# Designing a minibinder for a superoxide dismutase family protein

The target is a superoxide dismutase family protein from Polymorphobacter multimanifer, possibly just one domain of it.

Target sequence: MRALLPLLLVLSGCAADRATSLGKVGGEAPRLVLTTPLVATNGATIGEAVLTEVASVDRIFIRAKGLPAGRHPVTIHAVARCSGDGFADAGAELPGVLPPIEAESDGRADLFADLPAPRLRGAADARLDADGMALIVRVAGQPIGCAAFRAR

Starting minibinder: QKFYYVKMKVDPKLYAKVLKELKEKDSDDLPIFSREEPDRLTIKIVDYADLGEEIIEFFKRIKKKYNAKIEIYELEEN

Co-folded model of the target and the binder:
């Protein structure tokens, strides 16, 4: 939106708008952040999922509530659509192994992990293609949560 | 909505205290994700309530209280 005329110097809403330094930490700055609700099969929001891109690696953050204690699988799917029986419209599971989301006894769960190859953007095999991607959380084999991400 | 991607270096002996402060700030209007990395804490904040000034001031206090180094990146919603 800021790609116009004298504004040709500013093209994307995906990059950091501002940075505040309270001492040098170093490392890579984020280049992309996408967030979406994690929704249950009935459509209710049960958490949040976030994709973050830095130069060397892509990262996933998931928070959920109301999960039974323990480790629960999370899978990557080909289509940004959290509809259909058991989120069937999310399409085929894509290659790539994520660690499970870990839920505490009070039902709060989080996952913070590097995404395996391929990268989110910037290649022919990028995960965020025209169909986007989805993440599905399963408990005892049952899909219970889905997060859908679309490329801009 | 706005996102804050935060990198923090702080004495690892203080991680538990810093993480407790983050947990106390965490809310439905301001979800806070945090994780220990090999050499830093990485913190992600989703701001549903336009609390940018409060977020910056919070980390200024954290910097002082824990002698931390903090870089904060503010990003637009997708």
């Amino acid at each position: 939106m800021r790609a116009l005329l004298p504004l040709l110097l500013v093209l994307s809403g995906c990059a950091a708008d501002r940075a505040t330094s309270l001492g040098k930490v170093g490392g890579e700055a984020p280049r992309l952040v996408l967030t979406t609700p994690l929704v249950a099969t009935n459509g209710a929001t049960i958490g949040e999922a976030v994709l973050t891109e830095v130069a060397s690696v892509d990262r996933i953050f998931i928070r959920a509530k109301g999960l039974p204690a323990g480790r629960h699988p999370v899978t990557i799917h080909a289509v940004a659509r959290c509809s259909g029986d058991g989120f069937a419209d999310a399409g085929a599971e894509l290659p790539g192994v994520l660690p499970p989301i870990e839920a505490e006894s009070d039902g709060r769960a989080d996952l913070f992990a590097d995404l395996p190859a391929p990268r989110l953007r910037g290649a022919a095999d990028a995960r965020l293609d025209a169909d986007g991607m989805a993440l599905i959380v399963r408990v005892a084999g049952q899909p219970i949560g889905c997060a859908a991400f679309r490329a801009r | 909505q706005k996102f804050y991607y935060v990198k923090m270096k702080v004495d690892p002996k203080l991680y538990a205290k810093v993480l407790k402060e983050l947990k106390e700030k965490d809310s439905d209007d301001l979800p806070i994700f945090s994780r220990e990395e090999p050499d830093r804490l990485t913190i992600k904040i989703v701001d549903y309530a336009d609390l940018g000034e409060e977020i910056i001031e919070f980390f200024k206090r954290i910097k002082k209280k824990y002698n931390a180094k903090i870089e904060i990146y503010e990003l637009e919603e997708n």

All structures and binding outcomes here are computed predictions, not laboratory measurements.

## Strands 3 and 4 of the binder

The first design carries L75E, replacing a leucine that rests against the target's A15, A16, P30 and V33. The modelled interface deteriorates sharply, and the starting binder remains the running best. The mutant cannot be placed reliably, probably because this nonpolar patch offers a carboxylate nothing in return for shedding its water.

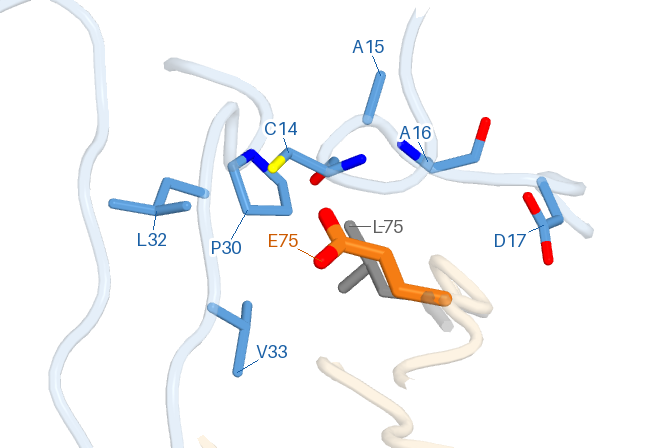
L75E laid onto the earlier pose near target A15, A16, P30 and V33, with the old side chain gray, the new one orange and the target blue. Dashes in these pictures mark polar contacts in a single prediction; the text goes by what most predictions agree on, which may be fewer bonds.

Next come D26S and I72A. The binder's D26 forms a salt bridge with target R63, and its I72 pairs backbone to backbone with target T20. Predicted binding is reduced. Again the pose is uncertain, so either the missing charge or weaker support for strand 4 could be responsible.

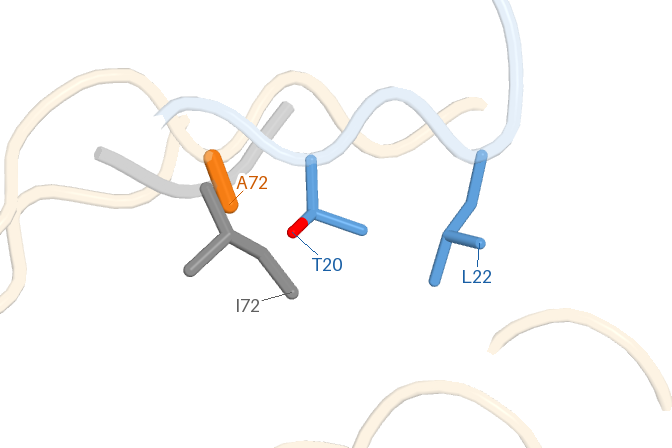
I72A laid onto the earlier pose, beside target T20 and L22.

Another design combines T42S, K44L and I72V. The binder's T42 lies against target F112, K44 touches target F61 and hydrogen-bonds to target T52, and I72 pairs with target T20. The modelled interface improves greatly, and all three mutations enter the running best. L44 sits against target V50 and F61, S42 grazes target R59 and F112, and V72 keeps the backbone pairing. Removing a charge from a hydrophobic surface is a plausible reason, though no mutation is tested alone.

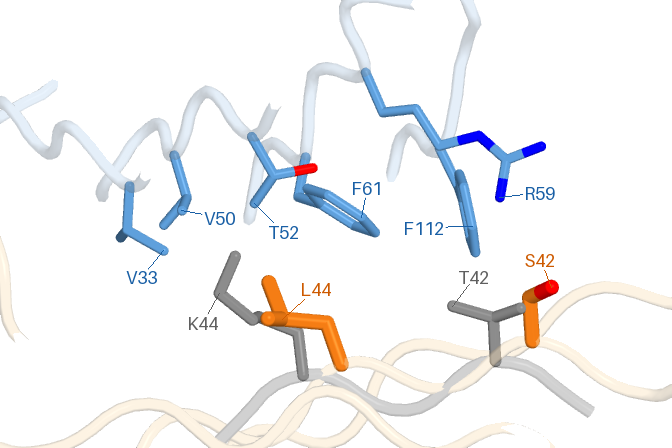
K44L and T42S with target V50, T52, R59, F61 and F112.

## Strand 2 and the surface around target F112

R35E, K60A and E77P arrive together. The binder's R35 lies on target F112 and forms a salt bridge with target D114, despite the nearby positive charge of target R59. K60 leans on target L22, and E77 hydrogen-bonds to the backbone of target T35. This design scores far below the running best. E35 still reaches target F112 but loses the bridge, A60 hardly reaches the target, and P77 holds no lasting contact. Any of these losses could matter.

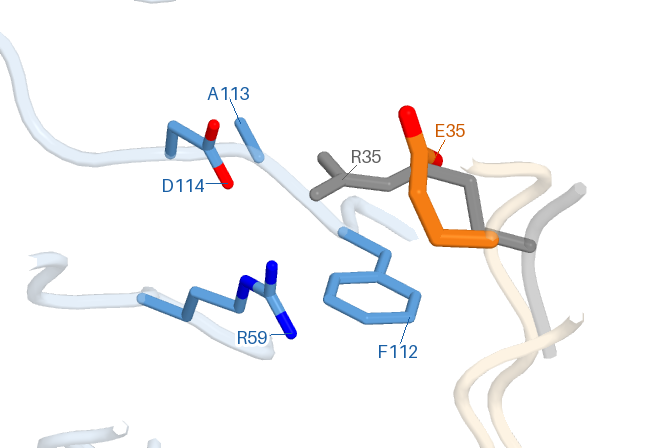
R35E with target R59, F112 and D114.

The next design takes R35Q, R40Y and E76Q. Besides the R35 contacts, this involves R40's hydrogen bond to the backbone of target G26 and E76's light touch on target R18 and V33. Predicted binding is greatly reduced. Q35 stays on target F112, Y40 lies on target V25, and Q76 brushes target L32. The vanished salt bridge and weakened hydrogen bonding to the target's V25–G27 loop are both candidate causes.

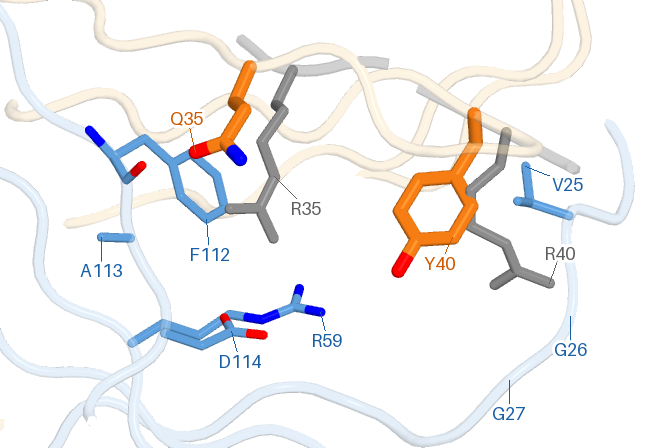
R35Q and R40Y with target V25, G26, F112 and D114.

S34T, R35M and R40G replace the same two binder arginines, along with a serine that skims target F112. The modelled interface deteriorates. T34 behaves like the serine, M35 covers target F112 and A113, and G40 has no stable contact. Nonpolar packing apparently fails to repay the lost polar bonds.

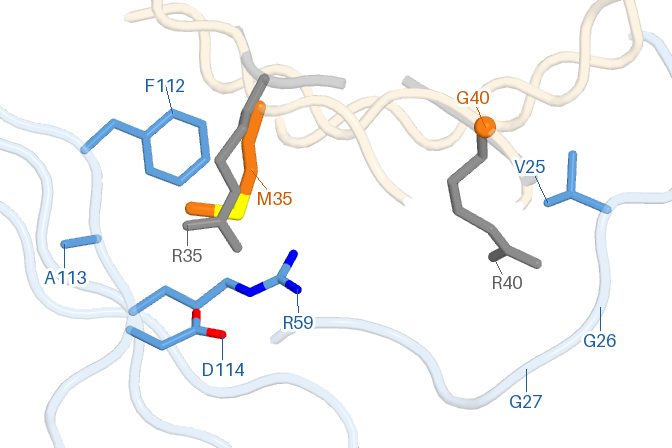
R35M and R40G with target G26, F112, A113 and D114.

R35W alone exchanges the arginine that contacts target F112 and D114 for a large aromatic ring. It scores well below the running best. W35 spreads over target R59, F61 and F112, but the salt bridge disappears, as does the hydrogen bond from binder Y5 to target R59. This single mutation suggests that arginine's charge and reach matter more here than bulk.

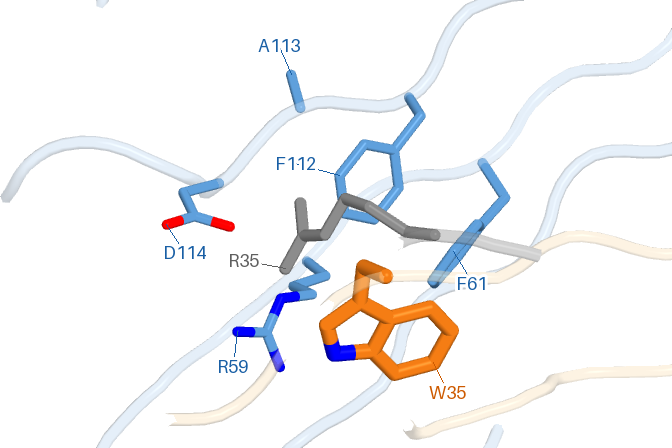
R35W with target R59, F61, F112 and D114.

K9W, F33D and E76D follow. The binder's K9 hydrogen-bonds to the backbone of target V25, F33 nestles against target F61, I62, R63 and D110, and E76 is only marginally in contact. Predicted binding is sharply reduced, and no dependable pose emerges. F33D is a natural suspect, since it removes a well-packed ring and may put a negative charge beside target D110, but its effect is not isolated.

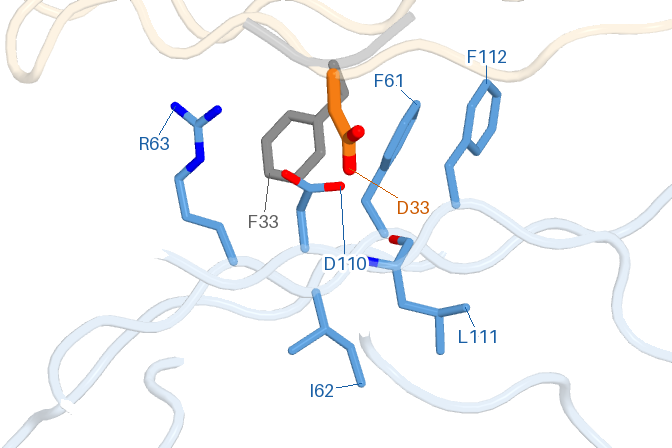
F33D with target F61, I62, R63 and D110.

D26N, R35L and V72T alter the binder's salt bridges to target R63 and R108 (from D26) and D114 (from R35), plus the residue paired with target T20. The modelled interface deteriorates markedly. N26 merely brushes target R108, L35 keeps only target F112, and T72 preserves the pairing. Losing charged partners at both positions is the likely cost.

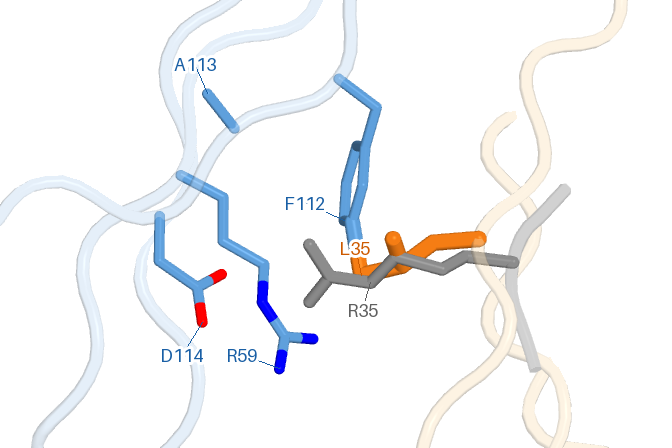
R35L with target R59, F112 and D114.

## The target's sheet, from E48 across to F112

Y48N replaces a binder loop tyrosine that hydrogen-bonds to the target's E48. Predicted binding is improved, and the mutation joins the running best. N48 makes no persistent target contact, while binder Q1 takes over the bond to target E48. That bond also appears in poorer designs, so the contacts do not fully explain the gain.

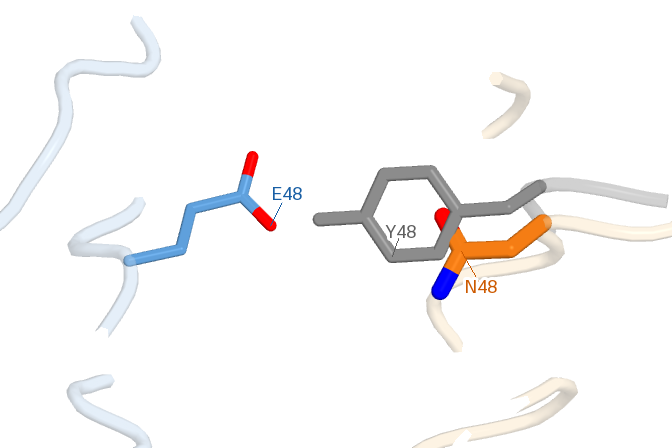
Y48N beside the target's E48.

S34T and R35M return, now with L44F. The original residues respectively skim target F112, bridge to target D114 and pack against target V50 and F61. The design scores far below the running best. T34 changes little, M35 touches target R59, F112 and A113 without a salt bridge, and F44 keeps leucine's partners. Binder F3 loses target V50, hinting that crowding adds to the loss of charge.

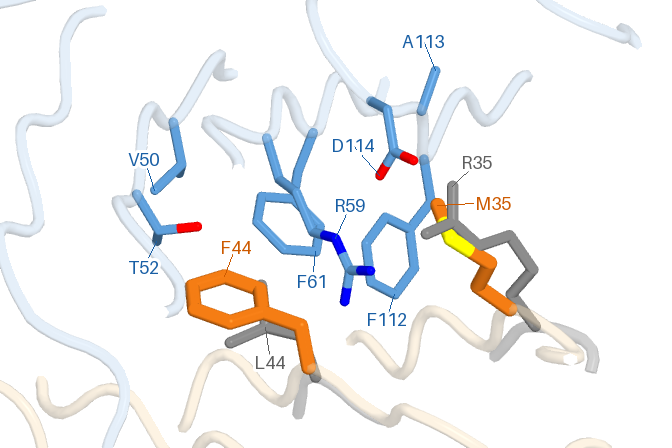
R35M and L44F with target V50, F61, F112 and D114.

S34V alone changes the binder serine at the edge of target F112. Predicted binding is reduced. Valine makes the same faint contact, while a salt bridge from binder K23 to target E104 is lost. The local contacts offer no clear reason.

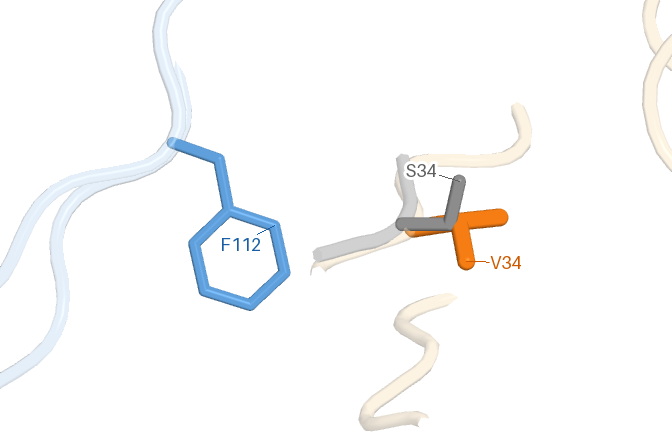
S34V beside target F112.

I32Y, R40A and N78L change binder residues that respectively graze target R63, hydrogen-bond to target G26 and brush target R31 through V33. Predicted binding is essentially unchanged, and the mutations are not kept. Y32 remains marginal and A40 loses its bond, while L78 pairs with the backbone of target V33 and touches target R121. Gains and losses may cancel.

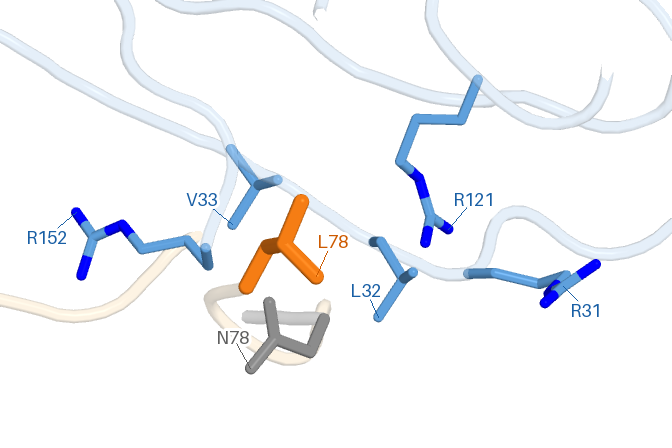
N78L with target R31, L32, V33 and R121.

F3R replaces a binder ring that lies against target L32, T35 and V50. The modelled interface deteriorates. R3 forms a salt bridge with target E48, and binder Q1 loses its bond to that residue. An exposed ion pair seems a poor trade for nonpolar packing.

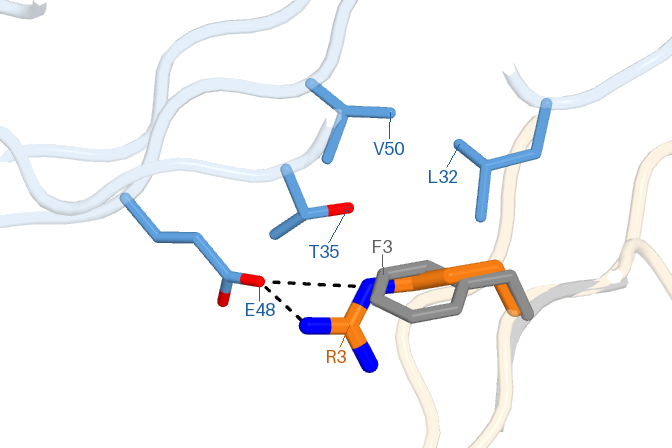
F3R with target L32, T35, E48 and V50.

L44F and V46L enlarge two residues of binder strand 3, the first resting on target V50 and F61, the second just reaching target E48. Predicted binding is greatly reduced. F44 now contacts target R59, F61 and F112, L46 presses on target E48, and binder Y5 loses target V54 and R59. The added bulk probably disturbs the fit between the sheets.

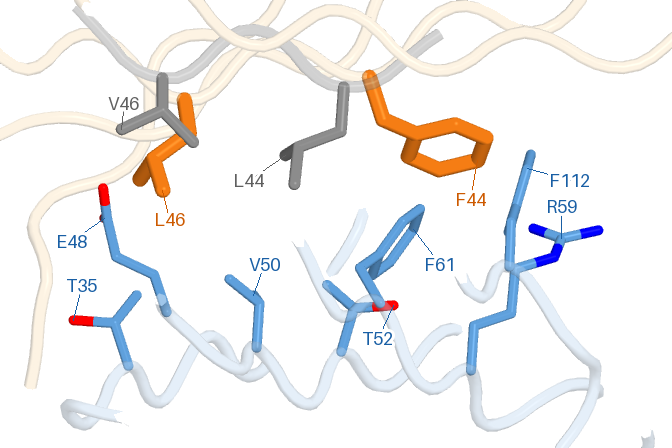
L44F and V46L with target E48, V50, R59, F61 and F112.

## The target's L22–E28 stretch and the binder's loops

K63H changes a lysine in binder helix 2 that lies on target L22 and hydrogen-bonds to its backbone. The design scores about level with the running best and is set aside. Histidine makes both contacts, so lysine itself seems unnecessary.

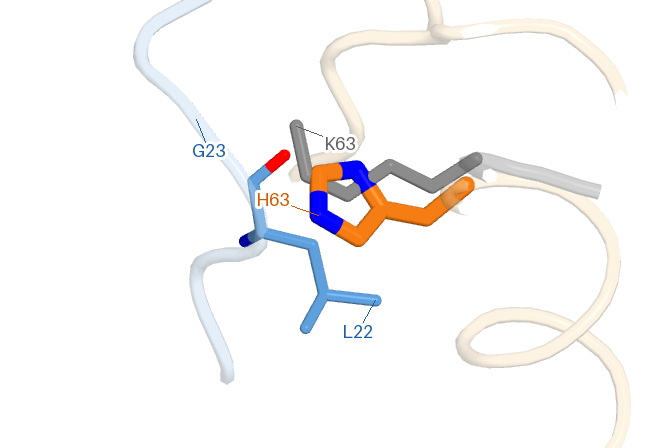
K63H with target L22 and G23.

Next are P31S, I32F and E71K. The binder's P31 and I32 lightly touch target R63, while E71 lies along target K24 and V25 and hydrogen-bonds to the backbone of target V25 and G26. The modelled interface deteriorates severely. S31 gains a hydrogen bond to target R63, F32 has no lasting contact, and K71 only skims the target. Binder K7 and K9 also lose bonds to the target loop, suggesting that charge reversal disrupts a shared network.

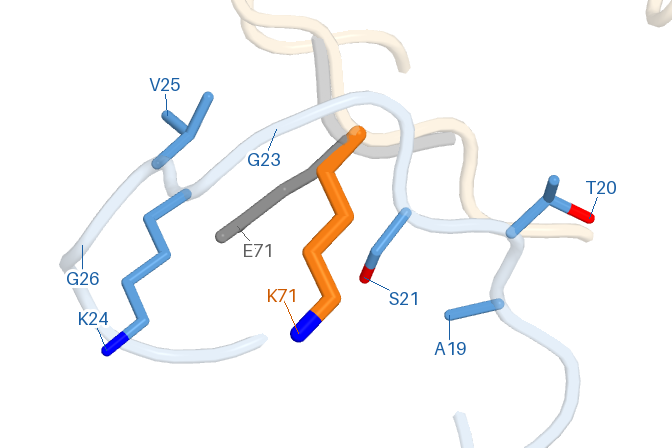
E71K with target A19, T20, S21, K24, V25 and G26.

S27E and E77L alter binder loop residues that graze target R63 and rest on target L32, respectively. This design falls far below the running best. L77 touches target L32 and L34, but E27 finds no steady partner. Binder D26 loses its bridges to target R63 and R108, and binder D29 takes up the latter. A rearranged acidic loop may be the cause.

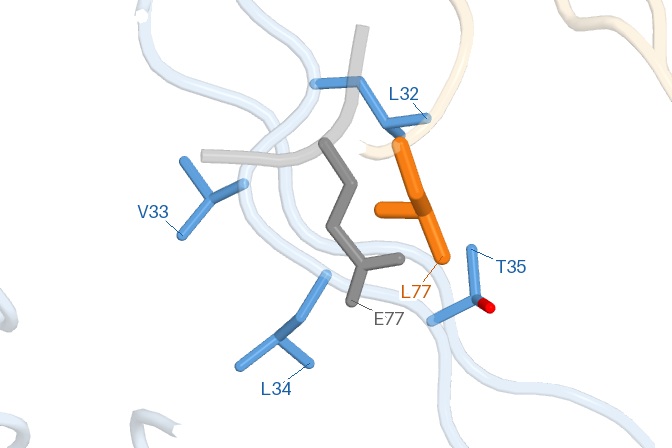
E77L with target L32, V33, L34 and T35.

K7E is paired with K63H. The binder's K7 touches target V25 and hydrogen-bonds to the backbone of target G26, G27 and E28, while K63 holds target L22. Predicted binding is improved, and both mutations enter the running best. H63 keeps lysine's contacts and was neutral alone, which points to K7E. Yet E7 only grazes the target, so its benefit may be indirect: binder E71 gains a bond to the backbone of target G27, R35 gains one to target F112, and R40 switches from target G26 to V25.

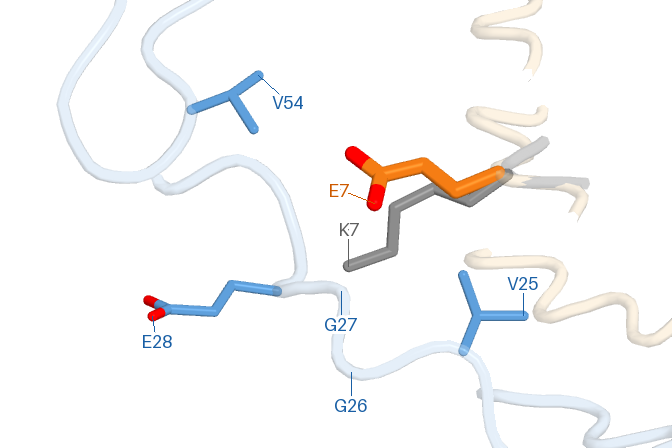
K7E with target V25, G26, G27, E28 and V54.

## What this target asks of a binder

The best design overall carries K7E, T42S, K44L, Y48N, K63H and I72V. It scores far above the starting binder, with a confidently predicted interface.

Final sequence: QKFYYVEMKVDPKLYAKVLKELKEKDSDDLPIFSREEPDRLSILIVDNADLGEEIIEFFKRIHKKYNAKIEVYELEEN

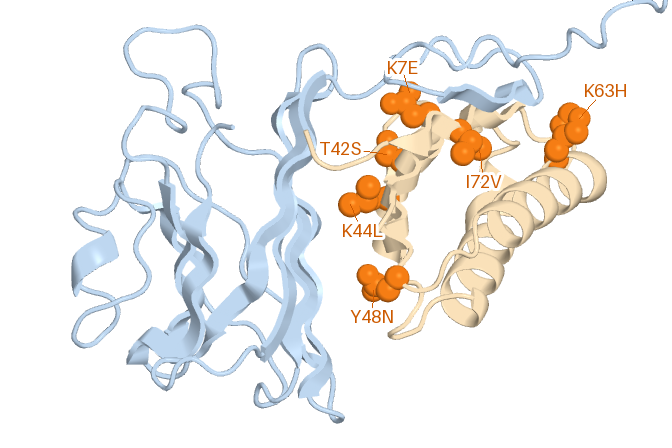
The final complex, with the target pale blue, the binder pale orange and the side chains that differ from the start as orange spheres.

The predictions favor a binder whose strand 4 pairs through I70, V72 and E74 with the backbone of target L22, T20 and R18. They favor nonpolar side chains on the target's exposed sheet and its rim: F3 near target V33 and V50, F33 and L44 on target F61, and L75 on target P30 and V33.

Around this core, the favored designs keep binder R35 for target F112 and D114, D26 for target R63 and R108, and E71 for the target's V25–G27 backbone. Binder position 63 accepts lysine or histidine, while position 48 does better with asparagine than tyrosine, and position 7 apparently with glutamate than lysine.

The predictions argue against charge at binder positions 3 and 75, against replacing R35, and against valine at 34. On evidence from combined mutations only, they also discourage aspartate at 33, phenylalanine at 44, lysine at 71 and loss of the charge at 26.